Q: What surface of the target does this nanobody cover?

A: The target is a DUF2750 domain-containing protein from Rhizobiaceae. The nanobody covers a helical stretch, a neighboring loop and parts of nearby strands.

Q: Here is the target sequence: MSLVAAHTHAFFNEVTQSGFVWTIRDEAGFPTSTNQSNEAAMPFWSSEIRARRIVDQVPAYRGFIPHKLPVEVFLDRWLQGLEQDNVRVGINWSGVRATGFDIAPADVRRRLHSASTR

And here is the starting nanobody: EVQLVESGGGLVQPGGSLRLSCAASGFPSGYATMYWVRQAPGKGLEWVSEITGYDDKTKYPDSVKGRFTISRDNAKNTLYLQMNSLRPEDTAVYYCAKGPFFRSTPNIQYRGQGTLVTVSS

A model of the two together, with the target as the first chain:
Amino acid sequence: MSLVAAHTHAFFNEVTQSGFVWTIRDEAGFPTSTNQSNEAAMPFWSSEIRARRIVDQVPAYRGFIPHKLPVEVFLDRWLQGLEQDNVRVGINWSGVRATGFDIAPADVRRRLHSASTR
Amino acid sequence: EVQLVESGGGLVQPGGSLRLSCAASGFPSGYATMYWVRQAPGKGLEWVSEITGYDDKTKYPDSVKGRFTISRDNAKNTLYLQMNSLRPEDTAVYYCAKGPFFRSTPNIQYRGQGTLVTVSS
């Protein structure tokens, strides 16, 4: 299993266990990153520690703070809003360049639903 | 197609009240950050209210705070602006507008054609 695949599996396992998802924000709201193909993603983490590492080590995110969401709010409101704006879910981005998988909101919803019913 | 259609403008006396409506189509507006903005004659656009997509919190500039209230009816896909204690300086074309779900800084993606509000004796 690749390292990126391991981070992705950890996201779904940890979120299901804790019932929370983490992102980052500033006073204007929540950031996105756009890839070379002009595809936007918003980052999410399965723990505060994961989000805090990114804020501490990635210069582009300096001044942002971790933001906690109940998984129910994430599923019921945030995934629909992101899908409407054609924004993907960045999953447990890591490292000094904050890289990782970006997954469509519908697929994230499906995978969280599957994990919660096991 | 995204469409926003404002209505409810008209002539009102100072101290009066008016309720504007914005019918949205082509997207579920309850998951969007929505705005009312206005343009007075000879001036630029001024933001006058916001309701955020991610938590439904509302924000107002000091010029209208306590007098204007933004709200929405998700079943009707309609945004409202209740304007009370109207003043002549509130005279403007009022627009509803859509921004991104996740940021509250002005980043308007779409706006309607506007509805005129005139506050005059």

How should I read the comparisons?

A: All structures and binding changes are computed, and none is confirmed by measurement. Each round makes swaps in the binder and compares the variant with the working design, the best so far. Numbering runs sequentially along each chain and follows no antibody scheme.

Q: Assume tyrosine 31 to glycine and tyrosine 54 to arginine are introduced. Is binding predicted to drop?

A: Yes, it's predicted to drop sharply. Tyr31, in the binder's CDR1 loop, rests against target Arg77 and Gln80, while Tyr54 in CDR2 lies on target Phe30 and Trp78. The variant has no reliable pose. Losing both rings probably removes important packing, though their effects can't be separated.

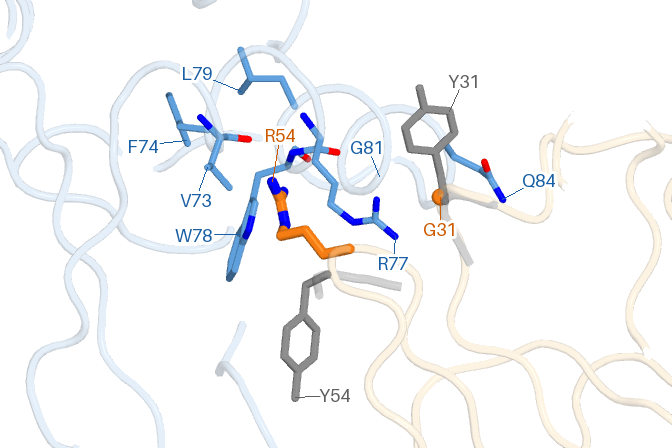
Tyrosine 31 to glycine and tyrosine 54 to arginine are overlaid on the earlier pose, with old side chains gray, new ones orange and target residues, including Arg77 and Trp78, blue. Dashes in these pictures mark polar contacts in a single prediction; the discussion ignores those that don't recur across predictions.

Q: Rate tyrosine 54 to phenylalanine with arginine 103 to phenylalanine.

A: Very harmful, the prediction says. Binder position 54 keeps its ring but loses its hydroxyl. Arg103 in CDR3 gives up a side chain that forms a salt bridge with target Asp26 and a hydrogen bond to the backbone of target Phe30. With no dependable placement for the variant, either swap could be responsible.

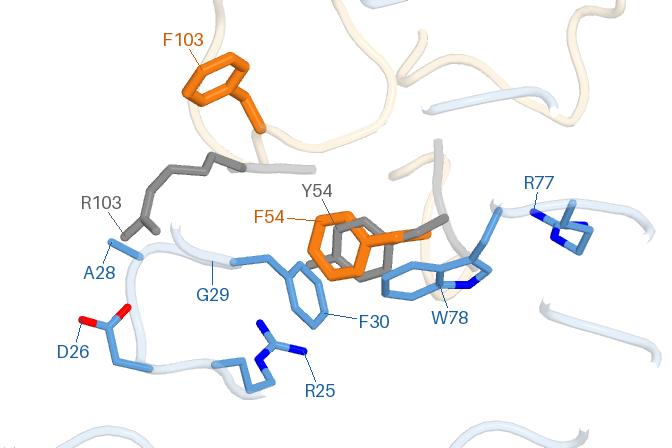
Tyrosine 54 to phenylalanine and arginine 103 to phenylalanine appear with target Asp26, Phe30 and Trp78.

Q: True or false: glycine 30 to aspartate with tyrosine 31 to glutamine binds less tightly than the working design.

A: True, predicted binding is far weaker. The backbone of binder Gly30 hydrogen-bonds to target Arg77, which the neighboring Tyr31 also covers. The new contacts are uncertain, but flexible, polar glutamine may be a poor substitute for a flat ring.

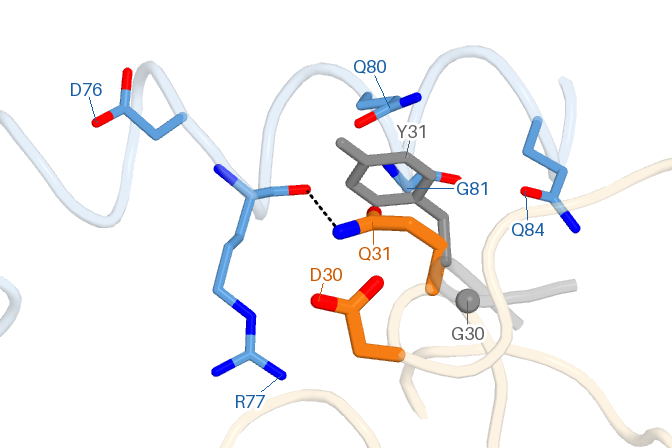
Glycine 30 to aspartate and tyrosine 31 to glutamine are drawn with target Arg77 and Gln80.

Q: Suppose we swap glycine 30 to leucine and phenylalanine 101 to arginine. Is a drop predicted?

A: Yes, a large drop is predicted, with no trustworthy pose. Phe101 in CDR3 sits on target Trp78 and Gly81, and its backbone bonds to target Asp85. A glycine leaves room on a helix for a ring, so charged arginine plausibly fits badly, although the leucine may contribute.

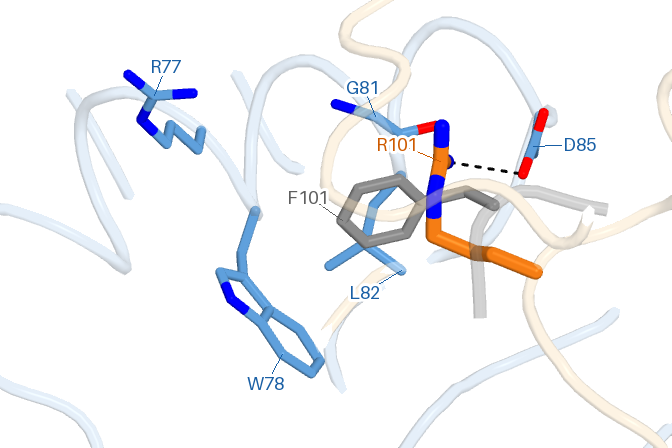
Phenylalanine 101 to arginine is shown with target Trp78, Gly81 and Asp85.

Q: How does tyrosine 54 to lysine rate alone?

A: Very harmful to predicted binding. The variant can't be placed reliably, and this time one swap accounts for it. Lysine probably can't replace the ring against target Phe30 and Trp78, and it would bring positive charge near target Arg77.

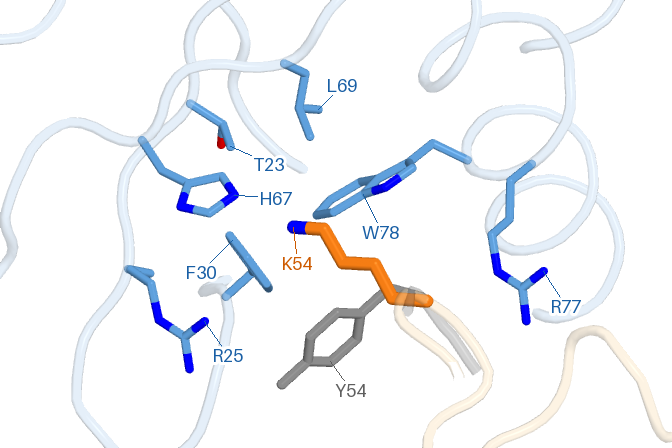
Tyrosine 54 to lysine is overlaid on the earlier pose beside target Phe30, Arg77 and Trp78.

Q: True or false: proline 28 to aspartate with serine 29 to valine weakens binding.

A: False; it's predicted to bind far more tightly, and becomes the working design. Binder Pro28 leans on target Gln84, whereas Asp28 makes a backbone hydrogen bond to it. Neither serine nor valine at 29 keeps a steady contact.

Binder Tyr31, Phe101 and Phe102 gain packing on target Gly81, Arg77 and Asp85 respectively, while binder Arg103 loses its bond to target Phe30. Proline lacks a backbone NH, so replacing it may help the loop bond and settle, but the two swaps share the credit.

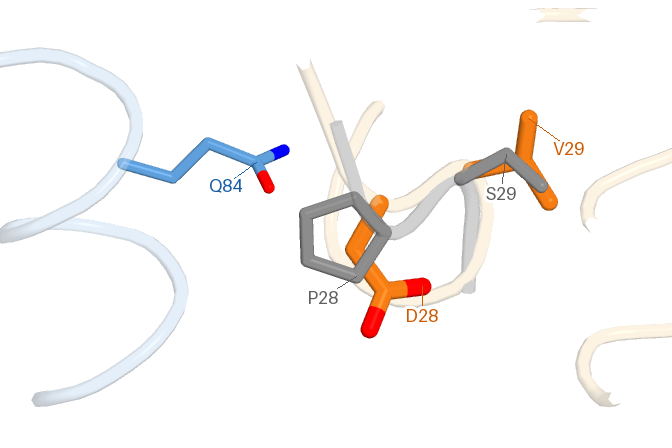
Proline 28 to aspartate and serine 29 to valine appear with target Gln84.

Q: Assume phenylalanine 101 to lysine and phenylalanine 102 to isoleucine go in. Does predicted binding fall?

A: Yes, it's predicted to fall steeply. Binder Phe101 covers the helix, while Phe102 touches target Thr32, Met42 and Asp85 and pairs backbones with target Phe30. No convincing pose emerges, perhaps because these rings supply much of the interface's nonpolar center.

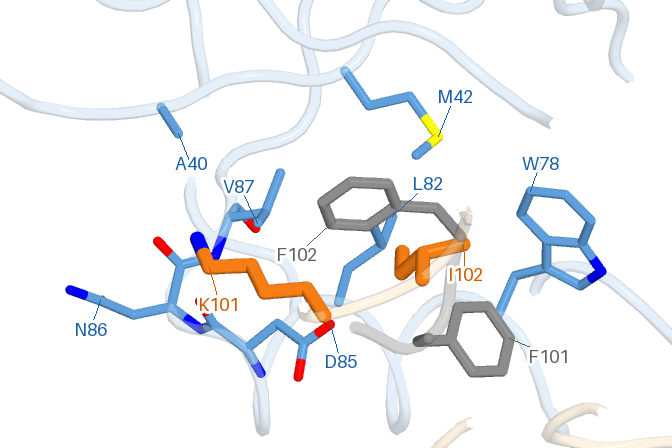
Phenylalanine 101 to lysine and phenylalanine 102 to isoleucine are overlaid on the earlier pose near target Met42, Trp78 and Asp85.

Q: Rate aspartate 28 to tyrosine with tyrosine 31 to leucine.

A: Strongly harmful, as modelled, and the new contacts are unresolved. Binder Tyr31 now spans target Arg77, Gln80 and Gly81, and both it and Asp28 bond through their backbones to target Gln84. Leucine may be unable to cover that patch, and a ring at 28 doesn't rescue the variant.

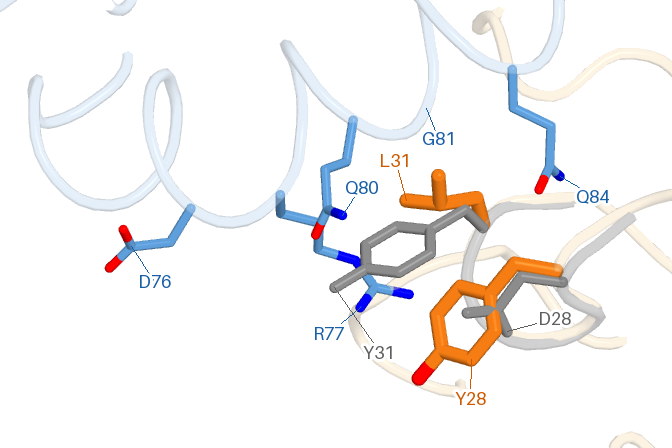
Aspartate 28 to tyrosine and tyrosine 31 to leucine are overlaid on the earlier pose by target Arg77, Gln80 and Gln84.

Q: True or false: the arginine 103 to leucine variant binds less tightly.

A: False; it's predicted to bind more tightly, and the swap is kept. In the working design, Arg103 only rests on target Ala28, without a steady salt bridge. Leucine grazes target Ala28, Gly29 and Phe30, and binder Phe102 gains packing on that same Phe30. The benefit may come from letting the neighboring ring seat better.

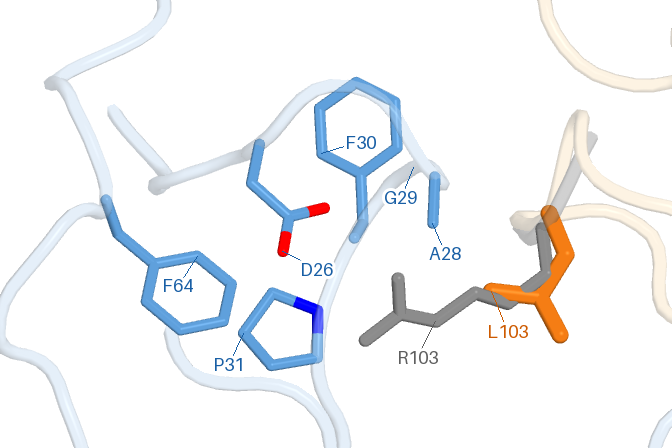
Arginine 103 to leucine is shown with target Asp26, Ala28, Gly29 and Phe30.

Q: Suppose we add proline 100 to histidine and leucine 103 to glycine. Is binding expected to drop?

A: Yes, it's expected to drop a long way. Binder position 100 just brushes target Asp85 either way, and Gly103 loses leucine's light contacts. Binder Phe102 loses its backbone bond with target Phe30 and its packing on Asp85, and binder Ser104 loses a bond to target Glu27. Removing proline and adding glycine could both loosen CDR3.

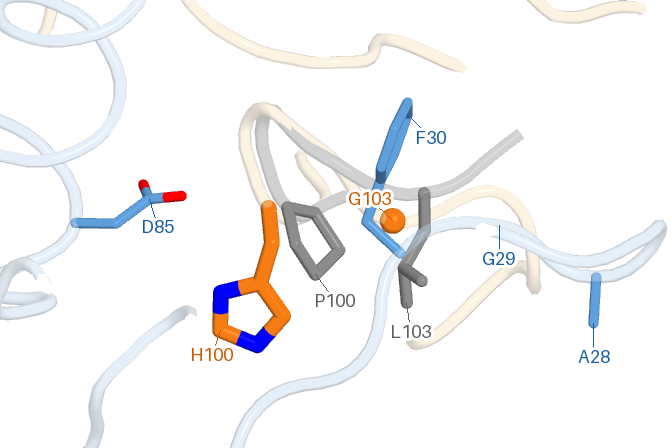
Proline 100 to histidine and leucine 103 to glycine appear with target Ala28, Phe30 and Asp85.

Q: How would you rate phenylalanine 102 to leucine with leucine 103 to isoleucine?

A: Very harmful, by prediction. Binder Leu102 still touches target Phe30 and Met42, but trades Thr32 and Asp85 for Trp78 and Leu82, and loses the backbone pairing. Binder Ile103 only skims target Ala28, and the bond to target Glu27 goes too. Nonpolar contact alone seems insufficient to hold CDR3 along the target loop.

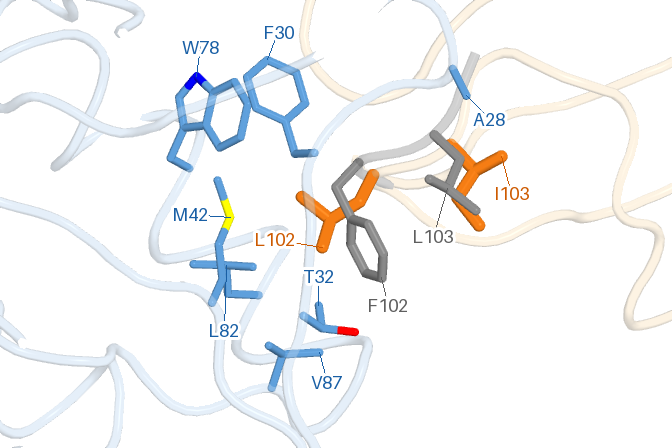
Phenylalanine 102 to leucine and leucine 103 to isoleucine are drawn with target Phe30, Met42 and Trp78.

Q: True or false: glycine 53 to tyrosine loosens binding.

A: True, computed binding is much weaker, with no credible pose. Gly53 in CDR2 comes close enough for its backbone to hydrogen-bond to target Arg77. There is probably no room for a bulky ring.

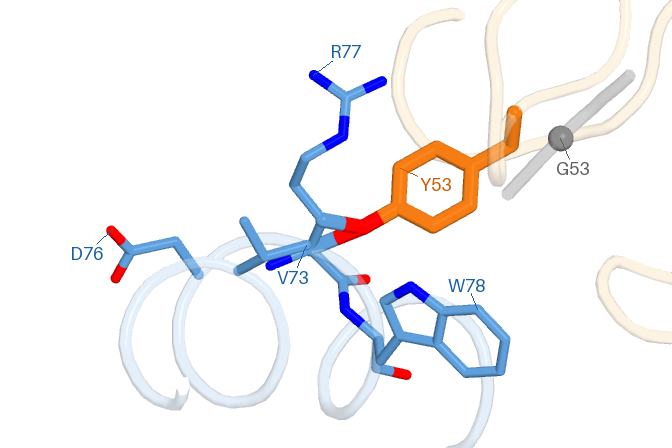
Glycine 53 to tyrosine is shown with target Val73, Asp76, Arg77 and Trp78.

Q: Assume tyrosine 31 to histidine and phenylalanine 101 to aspartate are introduced. Is a loss predicted?

A: Yes, a heavy loss is predicted. Both original rings lie over target Arg77 and Gly81. The variant's placement is uncertain, but histidine offers less surface, and aspartate would put a charge against target Trp78. Either could be costly.

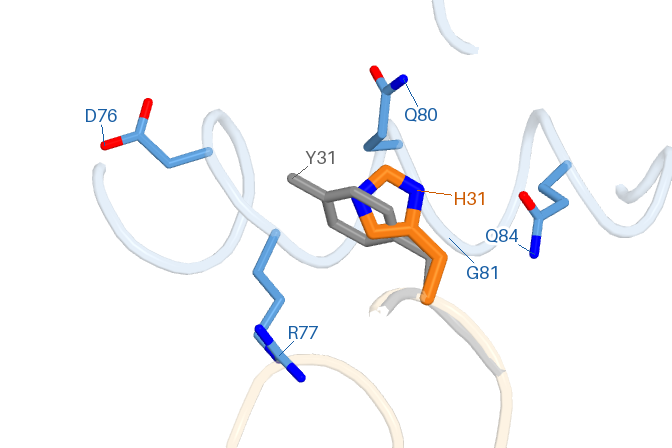
Tyrosine 31 to histidine is overlaid on the earlier pose near target Arg77, Gln80 and Gly81.

Q: Rate glycine 30 to aspartate with aspartate 56 to glycine.

A: Neutral, most likely: predicted binding is about level, so the working design stays. Binder position 56 loses its salt bridge with target Arg77, while binder Asp30 forms one and keeps the backbone bond. One bridge appears to compensate for the other.

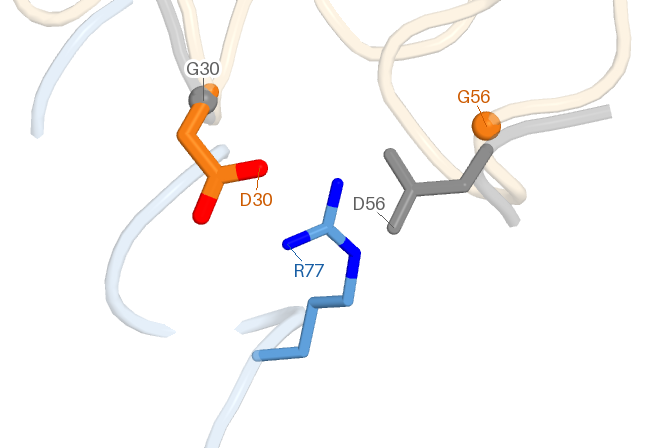
Glycine 30 to aspartate and aspartate 56 to glycine appear with target Arg77.

Q: True or false: glycine 30 to aspartate with tyrosine 31 to serine binds less tightly.

A: True, far less tightly in the prediction. Binder Ser31 bonds to the backbone of target Arg77 and keeps contact with Gln80 and Gln84, but no longer covers Arg77 or Gly81. Binder Asp30 keeps the backbone bond without forming a salt bridge.

Binder Asp28 gains a bond to target Gln80, but binder Tyr54 loses its bond to target Arg77, and binder Thr105 leaves target Ala28. Since Asp30 is tolerated in the previous round, the missing ring is the likelier cause.

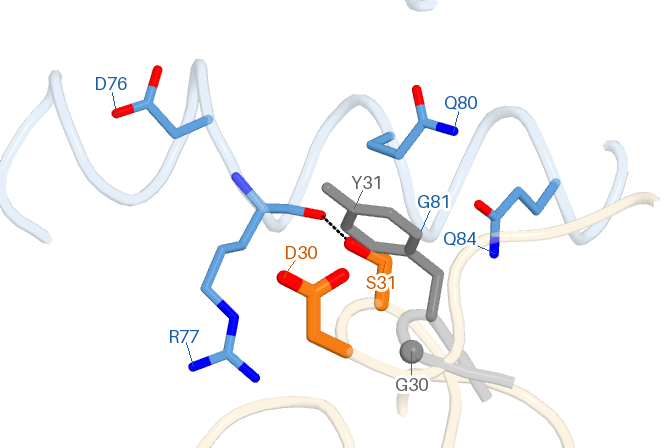
Glycine 30 to aspartate and tyrosine 31 to serine are drawn with target Arg77, Gln80 and Gly81.

Q: Suppose we make aspartate 28 to isoleucine and leucine 103 to arginine. Does predicted binding drop?

A: Yes, it's predicted to drop. Binder Ile28 keeps the backbone bond to target Gln84. Binder Arg103 touches target Ala28 and forms a salt bridge with Asp26, yet binder Ser104 and Thr105 lose contacts with target Glu27 and Ala28. Arginine may unsettle its neighbors, though isoleucine could share the blame.

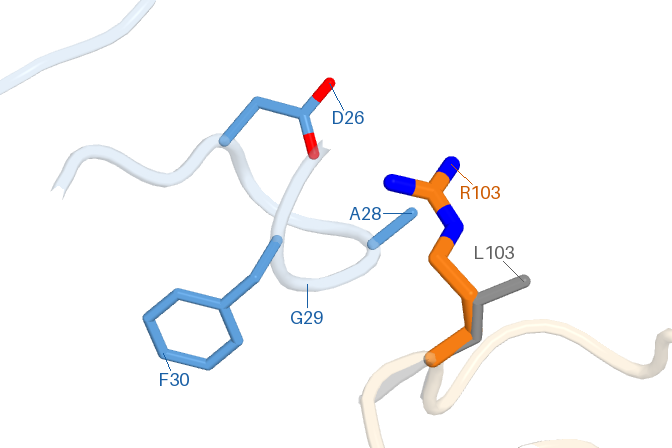
Leucine 103 to arginine is shown with target Asp26 and Ala28.

Q: Rate lysine 57 to threonine with proline 106 to glycine.

A: Beneficial, according to the prediction, and both join the working design. Neither binder position has a steady target contact before or after, and binder Gly30 and Ser104 lose bonds to target Arg77 and Glu27 respectively. The contacts don't explain this gain.

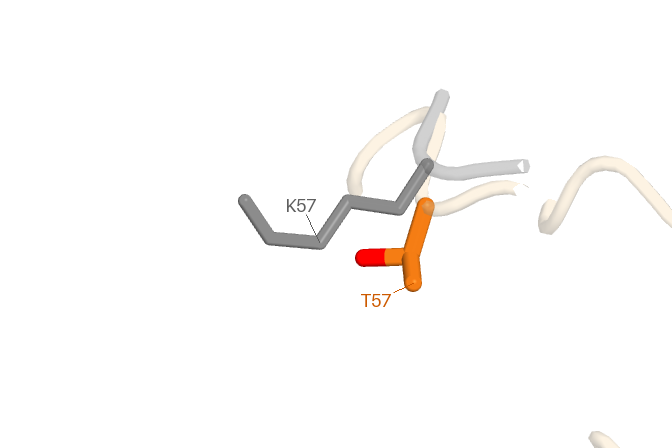
Lysine 57 to threonine is shown with no target residue close enough to draw.

Q: True or false: phenylalanine 102 to leucine with serine 104 to asparagine weakens binding.

A: True, modelled binding is far weaker. Binder Leu102 again shifts toward target Trp78 and Leu82 and loses its backbone pairing. Binder Asn104 touches and bonds to target Phe30, replacing serine's backbone pairing with target Ala28.

Binder Phe101 gains contact with target Leu82, but binder Phe27, Tyr54 and Lys98 lose their links to target Gln84, Arg25 and Asp85 respectively. Both Leu102 variants fare poorly, which suggests the ring matters, although neither isolates it.

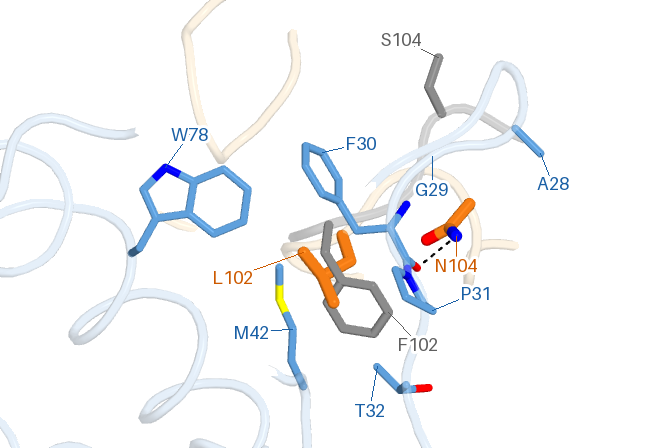
Phenylalanine 102 to leucine and serine 104 to asparagine appear with target Ala28, Phe30 and Met42.

Q: Which design ranks highest overall?

A: The one carrying proline 28 to aspartate, serine 29 to valine, lysine 57 to threonine, arginine 103 to leucine and proline 106 to glycine. It's predicted to bind far better than the start, with a confidently modelled interface.

Its sequence is: EVQLVESGGGLVQPGGSLRLSCAASGFDVGYATMYWVRQAPGKGLEWVSEITGYDDTTKYPDSVKGRFTISRDNAKNTLYLQMNSLRPEDTAVYYCAKGPFFLSTGNIQYRGQGTLVTVSS

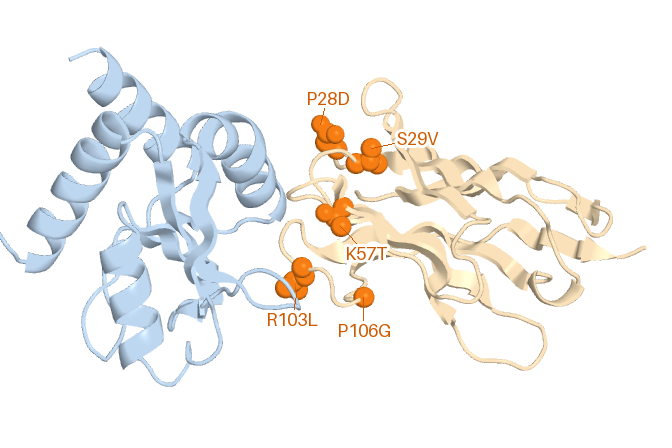
The whole final complex shows the target in pale blue and the binder in pale orange, with side chains that differ from the start as orange spheres.

Q: So what does this target want from a binder?

A: The predictions favor aromatic rings at binder positions 31, 54, 101 and 102. Tyr31 and Phe101 cover the target helix around Arg77 and Gly81, Tyr54 meets target Phe30 and Trp78, and Phe102 reaches target Thr32, Met42 and Val87. Of these four, only Tyr54 is swapped alone.

Around the rings, they favor backbone hydrogen bonds from binder Asp28 to target Gln84, and from binder Phe102 and Ser104 to the target loop. They also favor tiny glycine at binder position 53 and leucine over arginine at 103. Target Arg77 has an acidic partner in binder Asp56, for which Asp30 can apparently stand in, and target Asp85 pairs with binder Lys98.

The predictions argue against replacing the rings with smaller or charged side chains, crowding position 53, or pulling CDR3 out of its backbone pairing. An added salt bridge doesn't guarantee better predicted binding.